Scientist: How does a nanobody grip a surface where greasy side chains lie among charged ones and exposed backbone needs hydrogen-bond partners? That is the problem on the flagellar protein FliL from Negativicutes.

The target sequence is: MHVMNKNAAQTEHRDPGVFVKLGDPKEGLIVNVGGVNTGRYLKIGVVLELSPDSVGKDGKIAPANETKILDAVLQVLRAKKAEDFDPSKQGALKINIKEEVNKAFGKDCVYEVYITTFVLQ

The starting nanobody is: QVQLQESGGGLVQPGGSLRLSCAASGRITRSGAMGWFRQAPGKGREFVASILLHNGRTDYTDSVKGRFTISRDNAKNTMYLQMNNLKPEDTATYYCARSALYDLRLPEELVSHWGQGTQVTVSS

The predicted pose of the binder on its target:
């Protein structure tokens, strides 16, 4: 049994989130970037930590909600220019993804966004 | 492992119709895209139609728009191409294709899985 500082317990999450990996298990998300038939593609691994209220008892997202999440994430990625994918801007990218997914759900469902892989070609 | 098998090809007169099927074995998620390509003898393989799996959006090459309809039965893990008002220039081997790309225009180099092909011949 680990005893935590009373003050530290006041600052931590009460409920653990549910981790959801987006897209293809091997390929993640692959999107066309640059917008003008550039032939440039982003391959990105995105994992969302969602509030438990946002997923089913089996830990899975309903298909309609999965569609909303994927469309929100794709909208963020397609709106970016190539320079916006600089590693130094990943914090901003995570914030944009969180905001658009929460907007699509109409509530604060995203605890955190994780970028697990990132390749711009 | 995903394997794709086309069926429904054949010989048909101009103005006729065919429906191609692409049955997938193995696990296909609701991610990325599926589509149809075709290759006439001595020509390169060209894009025909696509469907995004998560939202059902579709796109078509101009020469088939209004005549061909792509669809998917999620429960049966099967994709279809309904081809109406067929013309001799539609004669080709038709290939089912799978990609993780979230774009309706599938470049051939980003197709991860191909079917074996089914022949469509439009001749009087």
């Amino acid at each position: 049994m680990h005893v935590m500082n009373k003050n530290a317990a006041q600052t931590e999450h009460r409920d653990p989130g549910v981790f959801v990996k987006l897209g293809d298990p091997k390929e993640g998300l692959i999107v066309n970037v640059g917008g003008v038939n550039t032939g440039r593609y982003l391959k990105i691994g995105v994992v969302l930590e969602l509030s438990p209220d946002s997923v089913g008892k089996d830990g899975k997202i309903a298909p309609a909600n999965e569609t909303k999440i994927l469309d929100a994430v794709l909208q963020v990625l397609r709106a970016k220019k190539a320079e916006d994918f600089d590693p130094s801007k990943q914090g901003a990218l995570k914030i944009n993804i969180k905001e658009e997914v929460n907007k699509a759900f109409g509530k604060d469902c995203v605890y955190e966004v994780y970028i697990t892989t990132f390749v711009l070609q | 492992q995903v394997q794709l098998q086309e069926s429904g090809g054949g010989l048909v007169q101009p103005g006729g119709s065919l429906r191609l099927s692409c049955a997938a074995s193995g696990r296909i998620t609701r991610s990325g895209a599926m589509g149809w390509f075709r290759q006439a003898p001595g020509k390169g393989r060209e894009f025909v139609a696509s469907i995004l799996l998560h939202n059902g959006r579709t796109d078509y090459t101009d020469s088939v728009k209004g005549r061909f309809t792509i669809s998917r039965d999620n429960a049966k893990n099967t994709m279809y191409l309904q081809m109406n008002n067929l013309k001799p220039e539609d004669t080709a081997t038709y290939y089912c294709a799978r990609s993780a790309l979230y774009d309706l225009r599938l470049p051939e180099e980003l197709v991860s899985h191909w079917g074996q092909g089914t022949q469509v011949t439009v001749s009087s």

Colleague: All structures and binding effects here come from computation, not laboratory measurement. Numbering runs sequentially along each chain, without an antibody scheme.

Scientist: Would Asn55Thr + Leu101Gly in the nanobody be a gain or a loss for binding?

Colleague: A large predicted loss, with no reliable pose. In the starting design, CDR2's Asn55 hydrogen-bonds to target Asp71, and CDR3's Leu101 rests against target Ile30, Val31 and Tyr41. Glycine has no side chain to cover that greasy patch, though either mutation could be responsible.

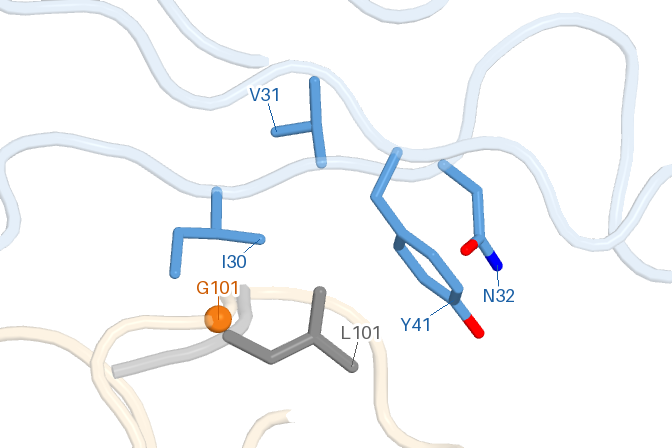
Leu101Gly near target Ile30, Val31 and Tyr41, with the old side chain gray, the new one orange and the target blue. In every panel, a dashed line is a polar contact in that particular model; the discussion ignores those that don't recur across predictions.

Scientist: Is Ala100Thr + Tyr102His expected to enhance or reduce affinity?

Colleague: Expected to reduce it sharply, leaving the placement uncertain. In CDR3, Ala100 touches target Glu27 and Ile30. Tyr102 lies against target Leu29 and Leu74, while its backbone hydrogen-bonds to Ile30's backbone and to Arg78. Smaller, more polar histidine may suit those leucines poorly.

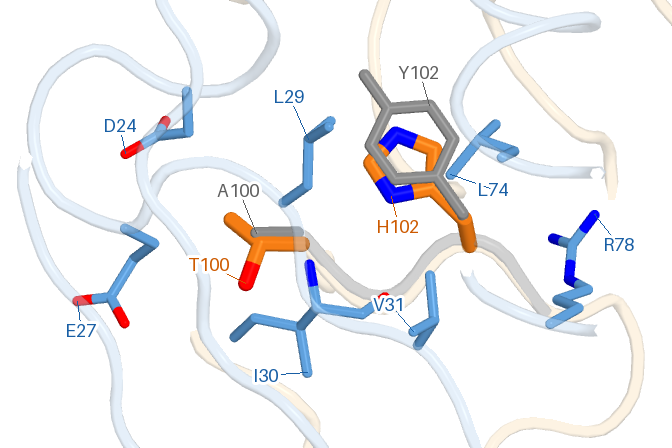
Tyr102His and Ala100Thr near target Glu27, Leu29, Ile30 and Leu74.

Scientist: Ser31Gly + His54Gln + Ala100Val would impair recognition. True?

Colleague: True, and severely, in the prediction. CDR1's Ser31 originally meets target Gly23 and Asp24. CDR2's His54 sits against the target helix at Thr67 and Leu70, hydrogen-bonding to Thr67 and Asp71. No dependable complex emerges, so the three effects can't be separated.

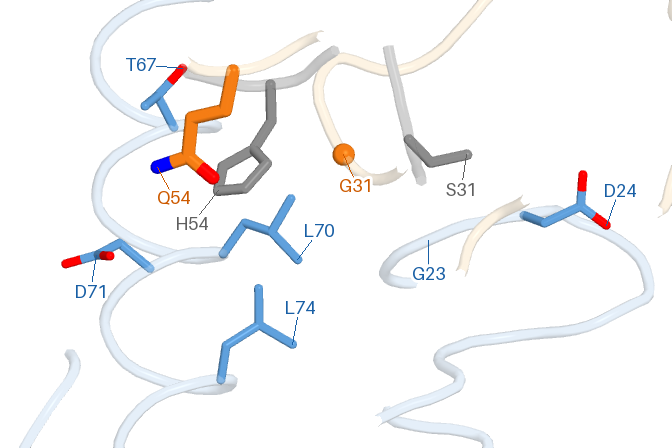
His54Gln and Ser31Gly near target Gly23, Asp24, Thr67 and Asp71.

Scientist: Gain or loss for Tyr102Trp + Pro107Ser + Leu110Ile?

Colleague: A heavy computed loss, without a trustworthy pose. In CDR3, Leu110 leans on target Tyr41, which Pro107 only grazes. Tryptophan might crowd the tyrosine's place, or losing proline might loosen the loop.

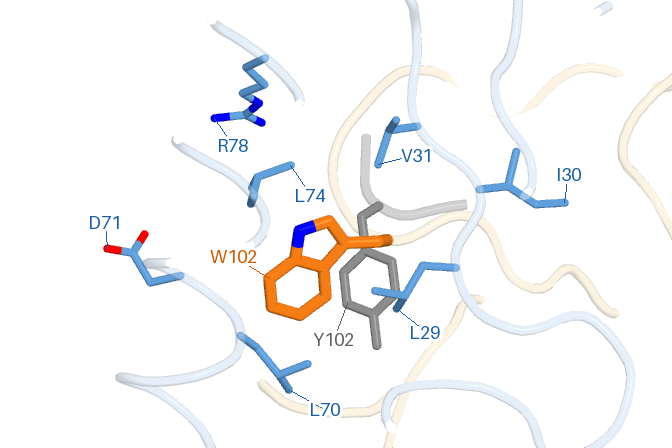
Tyr102Trp near target Leu29, Leu74 and Arg78.

Scientist: Should Asp103Glu + Leu110Met raise or lower affinity?

Colleague: It is expected to raise it, and this mutant becomes the running best. CDR3's Asp103 hydrogen-bonded to target Asn32. Glutamate, one carbon longer, lies against Asn32, bonds to its backbone and reaches target Arg78 for a salt bridge. Met110 keeps the contact with target Tyr41. The added reach is a plausible explanation, though methionine may contribute.

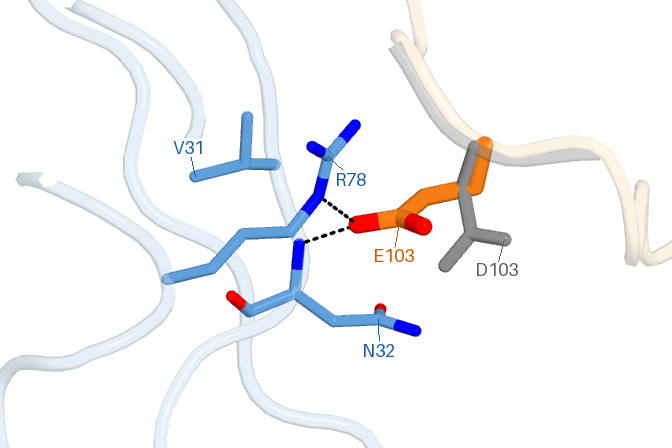
Asp103Glu near target Val31, Asn32 and Arg78.

Scientist: His54Ser + Tyr102Phe would impair recognition. Is that so?

Colleague: Yes, the predicted impairment is severe and the pose unresolved. Serine may be too short to replace histidine's bond to target Asp71. Phenylalanine removes only a hydroxyl, but this pairing can't tell us whether that matters.

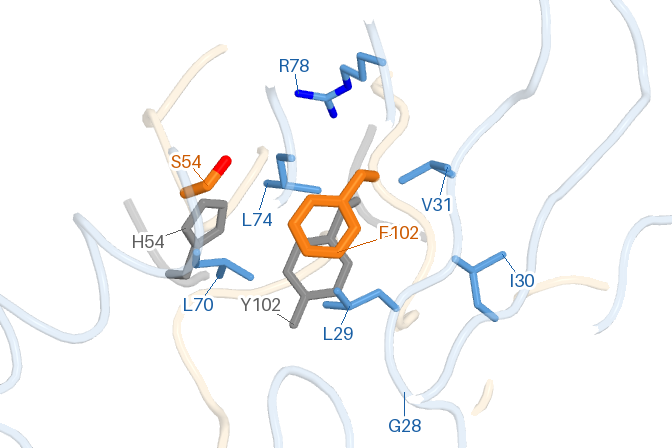
Tyr102Phe and His54Ser near target Leu29, Leu70 and Leu74.

Scientist: Would binding gain or lose from Tyr102Ile + Glu103Trp?

Colleague: It is predicted to lose greatly, with no convincing arrangement. Isoleucine takes away the ring beside the target leucines, and tryptophan lacks the charge that paired with target Arg78.

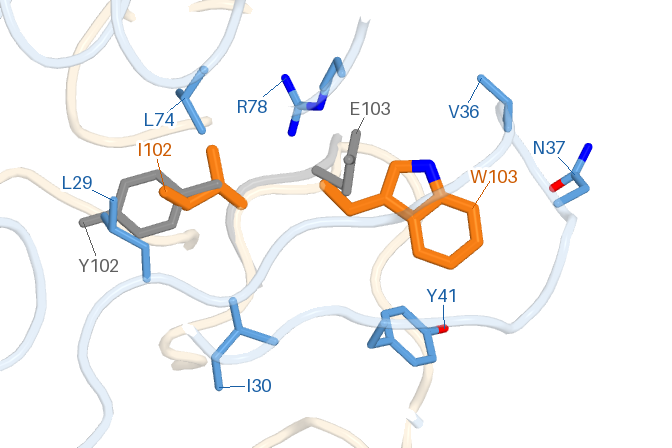
Tyr102Ile and Glu103Trp near target Leu29, Leu74 and Arg78.

Scientist: Is Ala100Asp + Glu103Gly affinity-enhancing or affinity-reducing?

Colleague: Expected to be strongly reducing. Asp100 puts negative charge near target Asp24 and Glu27, probably causing repulsion, and Gly103 gives up the hold on target Asn32 and Arg78. The nanobody shifts, losing Arg98's salt bridge to target Asp24 and Ser31's contact with target Gly23.

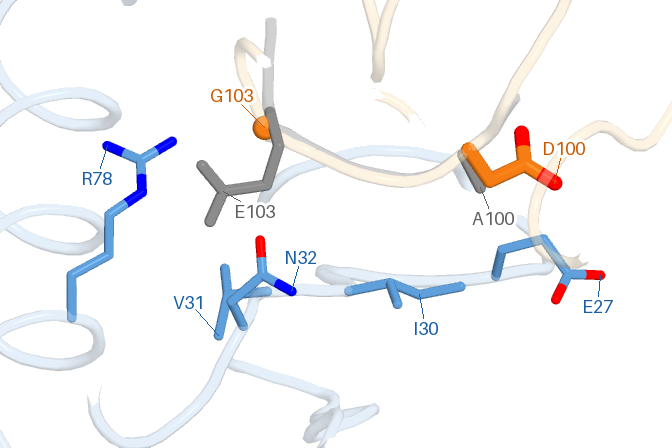
Ala100Asp and Glu103Gly near target Glu27, Asn32 and Arg78.

Scientist: True or false: Asn55Arg + Glu103Asp would impair recognition?

Colleague: True, by the prediction. Arg55 turns a hydrogen bond with target Asp71 into a salt bridge, but Asp103 bonds only to target Asn32 and misses Arg78. Ser31 also leaves target Asp24. This supports the case for the longer acid without isolating it.

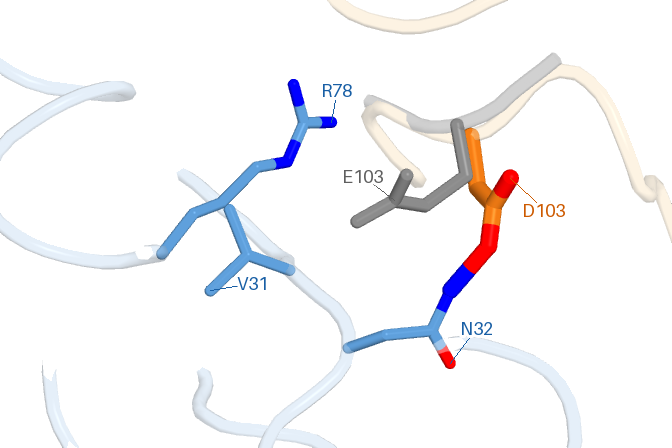
Glu103Asp near target Val31, Asn32 and Arg78.

Scientist: Would Ala100Leu + Leu101Met be a gain or a loss?

Colleague: A predicted gain, giving a new running best. Leu100 lies against target Asp24 and Glu27, where alanine met Glu27 and Ile30. Met101 keeps target Ile30 and Tyr41 but drops Val31. Ser31 trades its contact with target Gly23 for a hydrogen bond to Asp24's backbone, and Arg98's salt bridge disappears. Leucine may add contact area without repelling the acids, but such mixed changes don't fully explain the result.

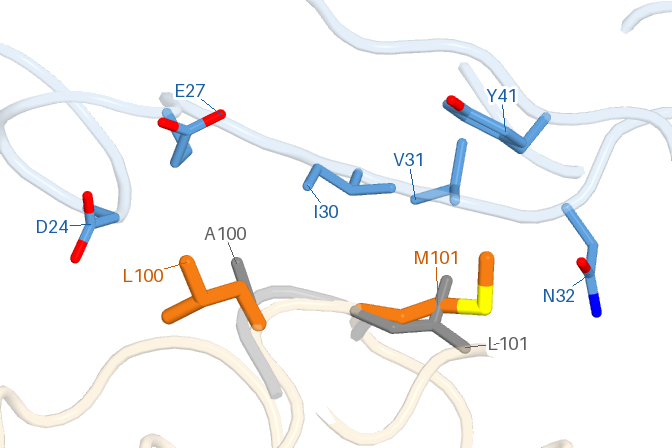
Leu101Met and Ala100Leu near target Asp24, Glu27, Ile30 and Tyr41.

Scientist: Is Tyr102Asp + Met110Gly expected to strengthen or weaken affinity?

Colleague: Expected to weaken it greatly. Asp102 keeps the backbone bonds and gains a salt bridge to target Arg78. However, tyrosine now covers target Leu29, Leu70 and Leu74, and aspartate reaches only Leu74. Gly110 abandons target Tyr41, Ser31 loses target Asp24, and His54 loses its bond to target Thr67. The salt bridge and a few new contacts elsewhere apparently can't compensate.

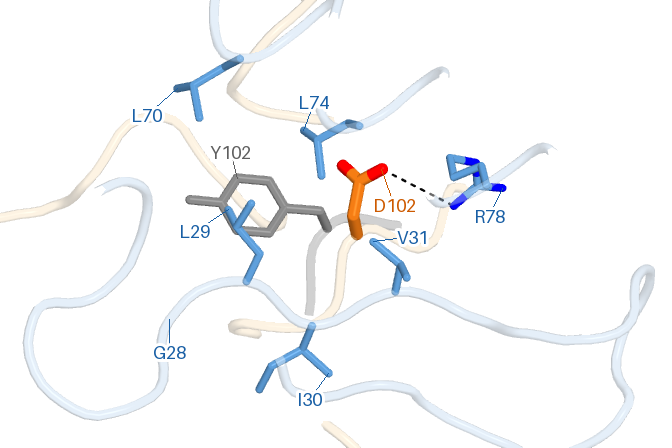
Tyr102Asp near target Leu29, Leu70, Leu74 and Arg78.

Scientist: Thr29Asn + His54Trp would impair recognition. True?

Colleague: Not true; predicted recognition stays about level, and the running best stands. In CDR1, Asn29 hydrogen-bonds to target Asp24, which threonine only brushed. Trp54 spreads across target Thr67, Leu70, Asp71 and Leu74, but histidine's hydrogen bonds vanish, as does Asn55's. The gains and losses may simply cancel.

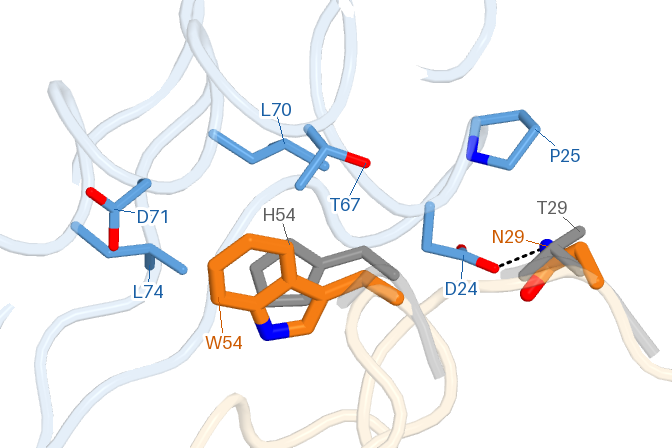
His54Trp and Thr29Asn near target Asp24, Leu70, Asp71 and Leu74.

Scientist: Gain or loss for Ser31His + His54Leu?

Colleague: A steep predicted loss, and no pose is credible. Histidine may be too bulky where serine bonded to target Asp24's backbone. Leucine offers neither a hydrogen-bond donor for target Asp71 nor tryptophan's broad face.

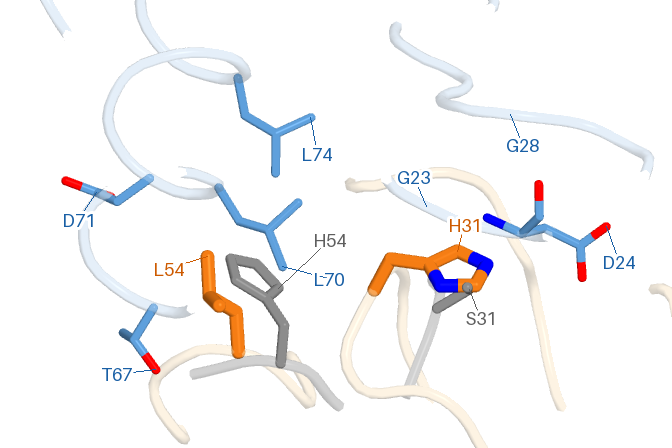
His54Leu and Ser31His near target Asp24, Leu70 and Asp71.

Scientist: Would Leu100Arg + Tyr102Gln enhance or reduce affinity?

Colleague: It is expected to reduce it drastically. Arginine looks complementary to target Asp24 and Glu27, but there is no reliable structure to show a pairing. Polar glutamine is probably a poor cover for the target's three leucines.

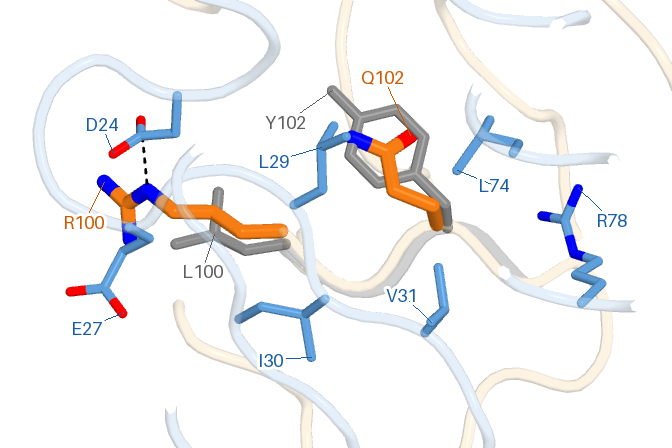
Tyr102Gln and Leu100Arg near target Asp24, Glu27, Leu29 and Leu74.

Scientist: Is it true that Ser31Asn + Tyr102Met + Glu103Ser would impair recognition?

Colleague: True, the modelled damage is large. Asn31 touches target Gly23 and Asp24 without serine's hydrogen bond. Met102 retains the backbone bonds but meets only Leu74 of the target leucines, and Ser103 hardly reaches target Asn32 or Arg78. The backbone bonds alone seem insufficient.

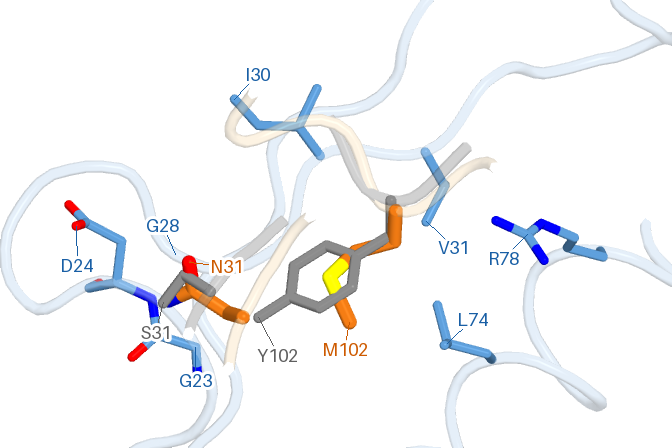
Tyr102Met and Ser31Asn near target Asp24, Ile30, Leu74 and Arg78.

Scientist: Would Arg30Asp + Met101Leu + Arg105Tyr be a gain or a loss?

Colleague: A computed gain, and it becomes the running best. Leu101 recovers target Val31 alongside Ile30 and Tyr41. CDR3's Tyr105 settles against target Val36, which arginine scarcely reached. CDR1's Arg30 only skimmed target Thr67, and Asp30 has no lasting contact. Fuller hydrophobic coverage probably helps, though no single mutation can take the credit.

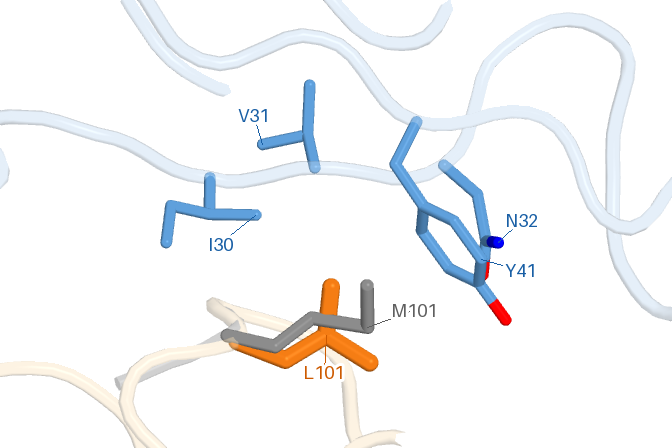
Met101Leu near target Ile30, Val31 and Tyr41.

Scientist: Is Leu101Val + Tyr102Leu expected to be enhancing or reducing for affinity?

Colleague: Expected to be sharply reducing, with the pose in doubt. Both replacements are hydrophobic but smaller, so reach and shape may matter for spanning target Ile30, Val31 and Tyr41 and the neighbouring leucines.

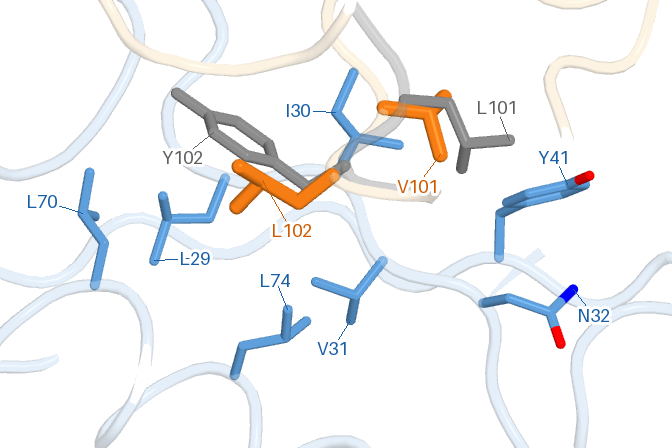
Tyr102Leu and Leu101Val near target Leu29, Ile30, Tyr41 and Leu74.

Scientist: Ser31Val + Asn55Tyr + Tyr105Arg would impair recognition. True?

Colleague: True, and badly, according to the prediction. Val31 touches target Gly23 and Asp24 but has no hydroxyl for bonding. Tyr55 rests on target Thr67 instead of bonding to Asp71, Arg105 lets go of target Val36, and His54 loses its backbone bond to target Thr67.

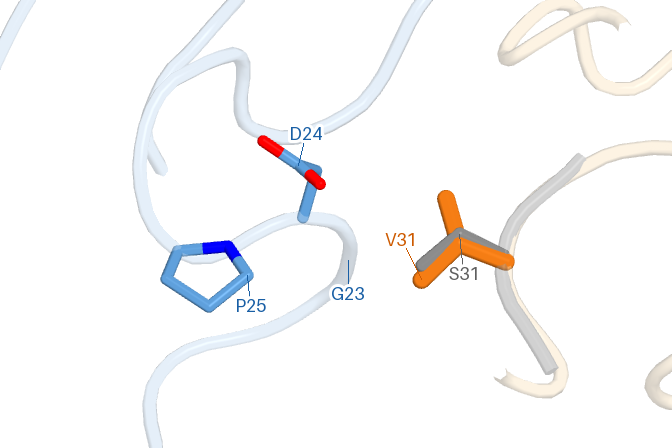
Ser31Val near target Gly23, Asp24 and Pro25.

Scientist: Which design comes out best overall?

Colleague: The one carrying Arg30Asp + Ala100Leu + Asp103Glu + Arg105Tyr + Leu110Met. It is predicted to bind far better than the start, with a confidently modelled interface.

Its sequence is: QVQLQESGGGLVQPGGSLRLSCAASGRITDSGAMGWFRQAPGKGREFVASILLHNGRTDYTDSVKGRFTISRDNAKNTMYLQMNNLKPEDTATYYCARSLLYELYLPEEMVSHWGQGTQVTVSS

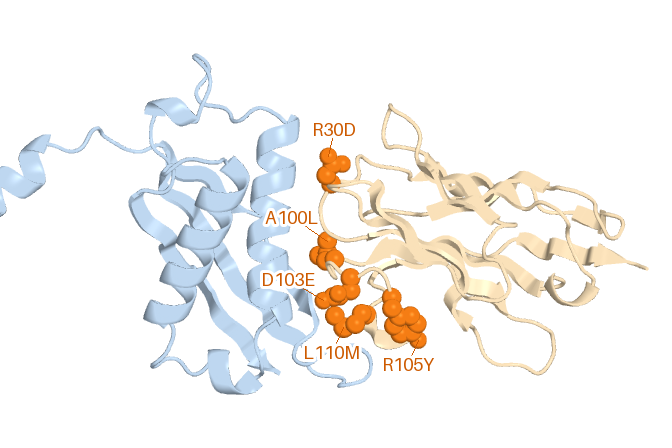
The final complex, with the target pale blue, the nanobody pale orange and side chains that differ from the start as orange spheres.

Scientist: So what does this target want from a binder?

Colleague: The predictions favor a CDR3 laid along the target's strand. Tyr102 pairs its backbone with target Ile30 and covers Leu29, Leu70 and Leu74. Every mutant replacing it fares far worse, although each carries other mutations too. Position 101 suits leucine or methionine against target Ile30 and Tyr41, and 103 suits an acid long enough to reach both target Asn32 and Arg78. Around these, Leu100 lies by target Asp24 and Glu27, Tyr105 covers target Val36, and Met110 meets target Tyr41.

In the other loops, the predictions favor small, polar Ser31 at target Asp24, and His54 and Asn55 bonding to target Asp71, with tryptophan at 54 tolerated in one pairing. They argue against an acid at 100, against stripping hydrophobic side chains from CDR3, and against giving up snug contacts just to add a salt bridge.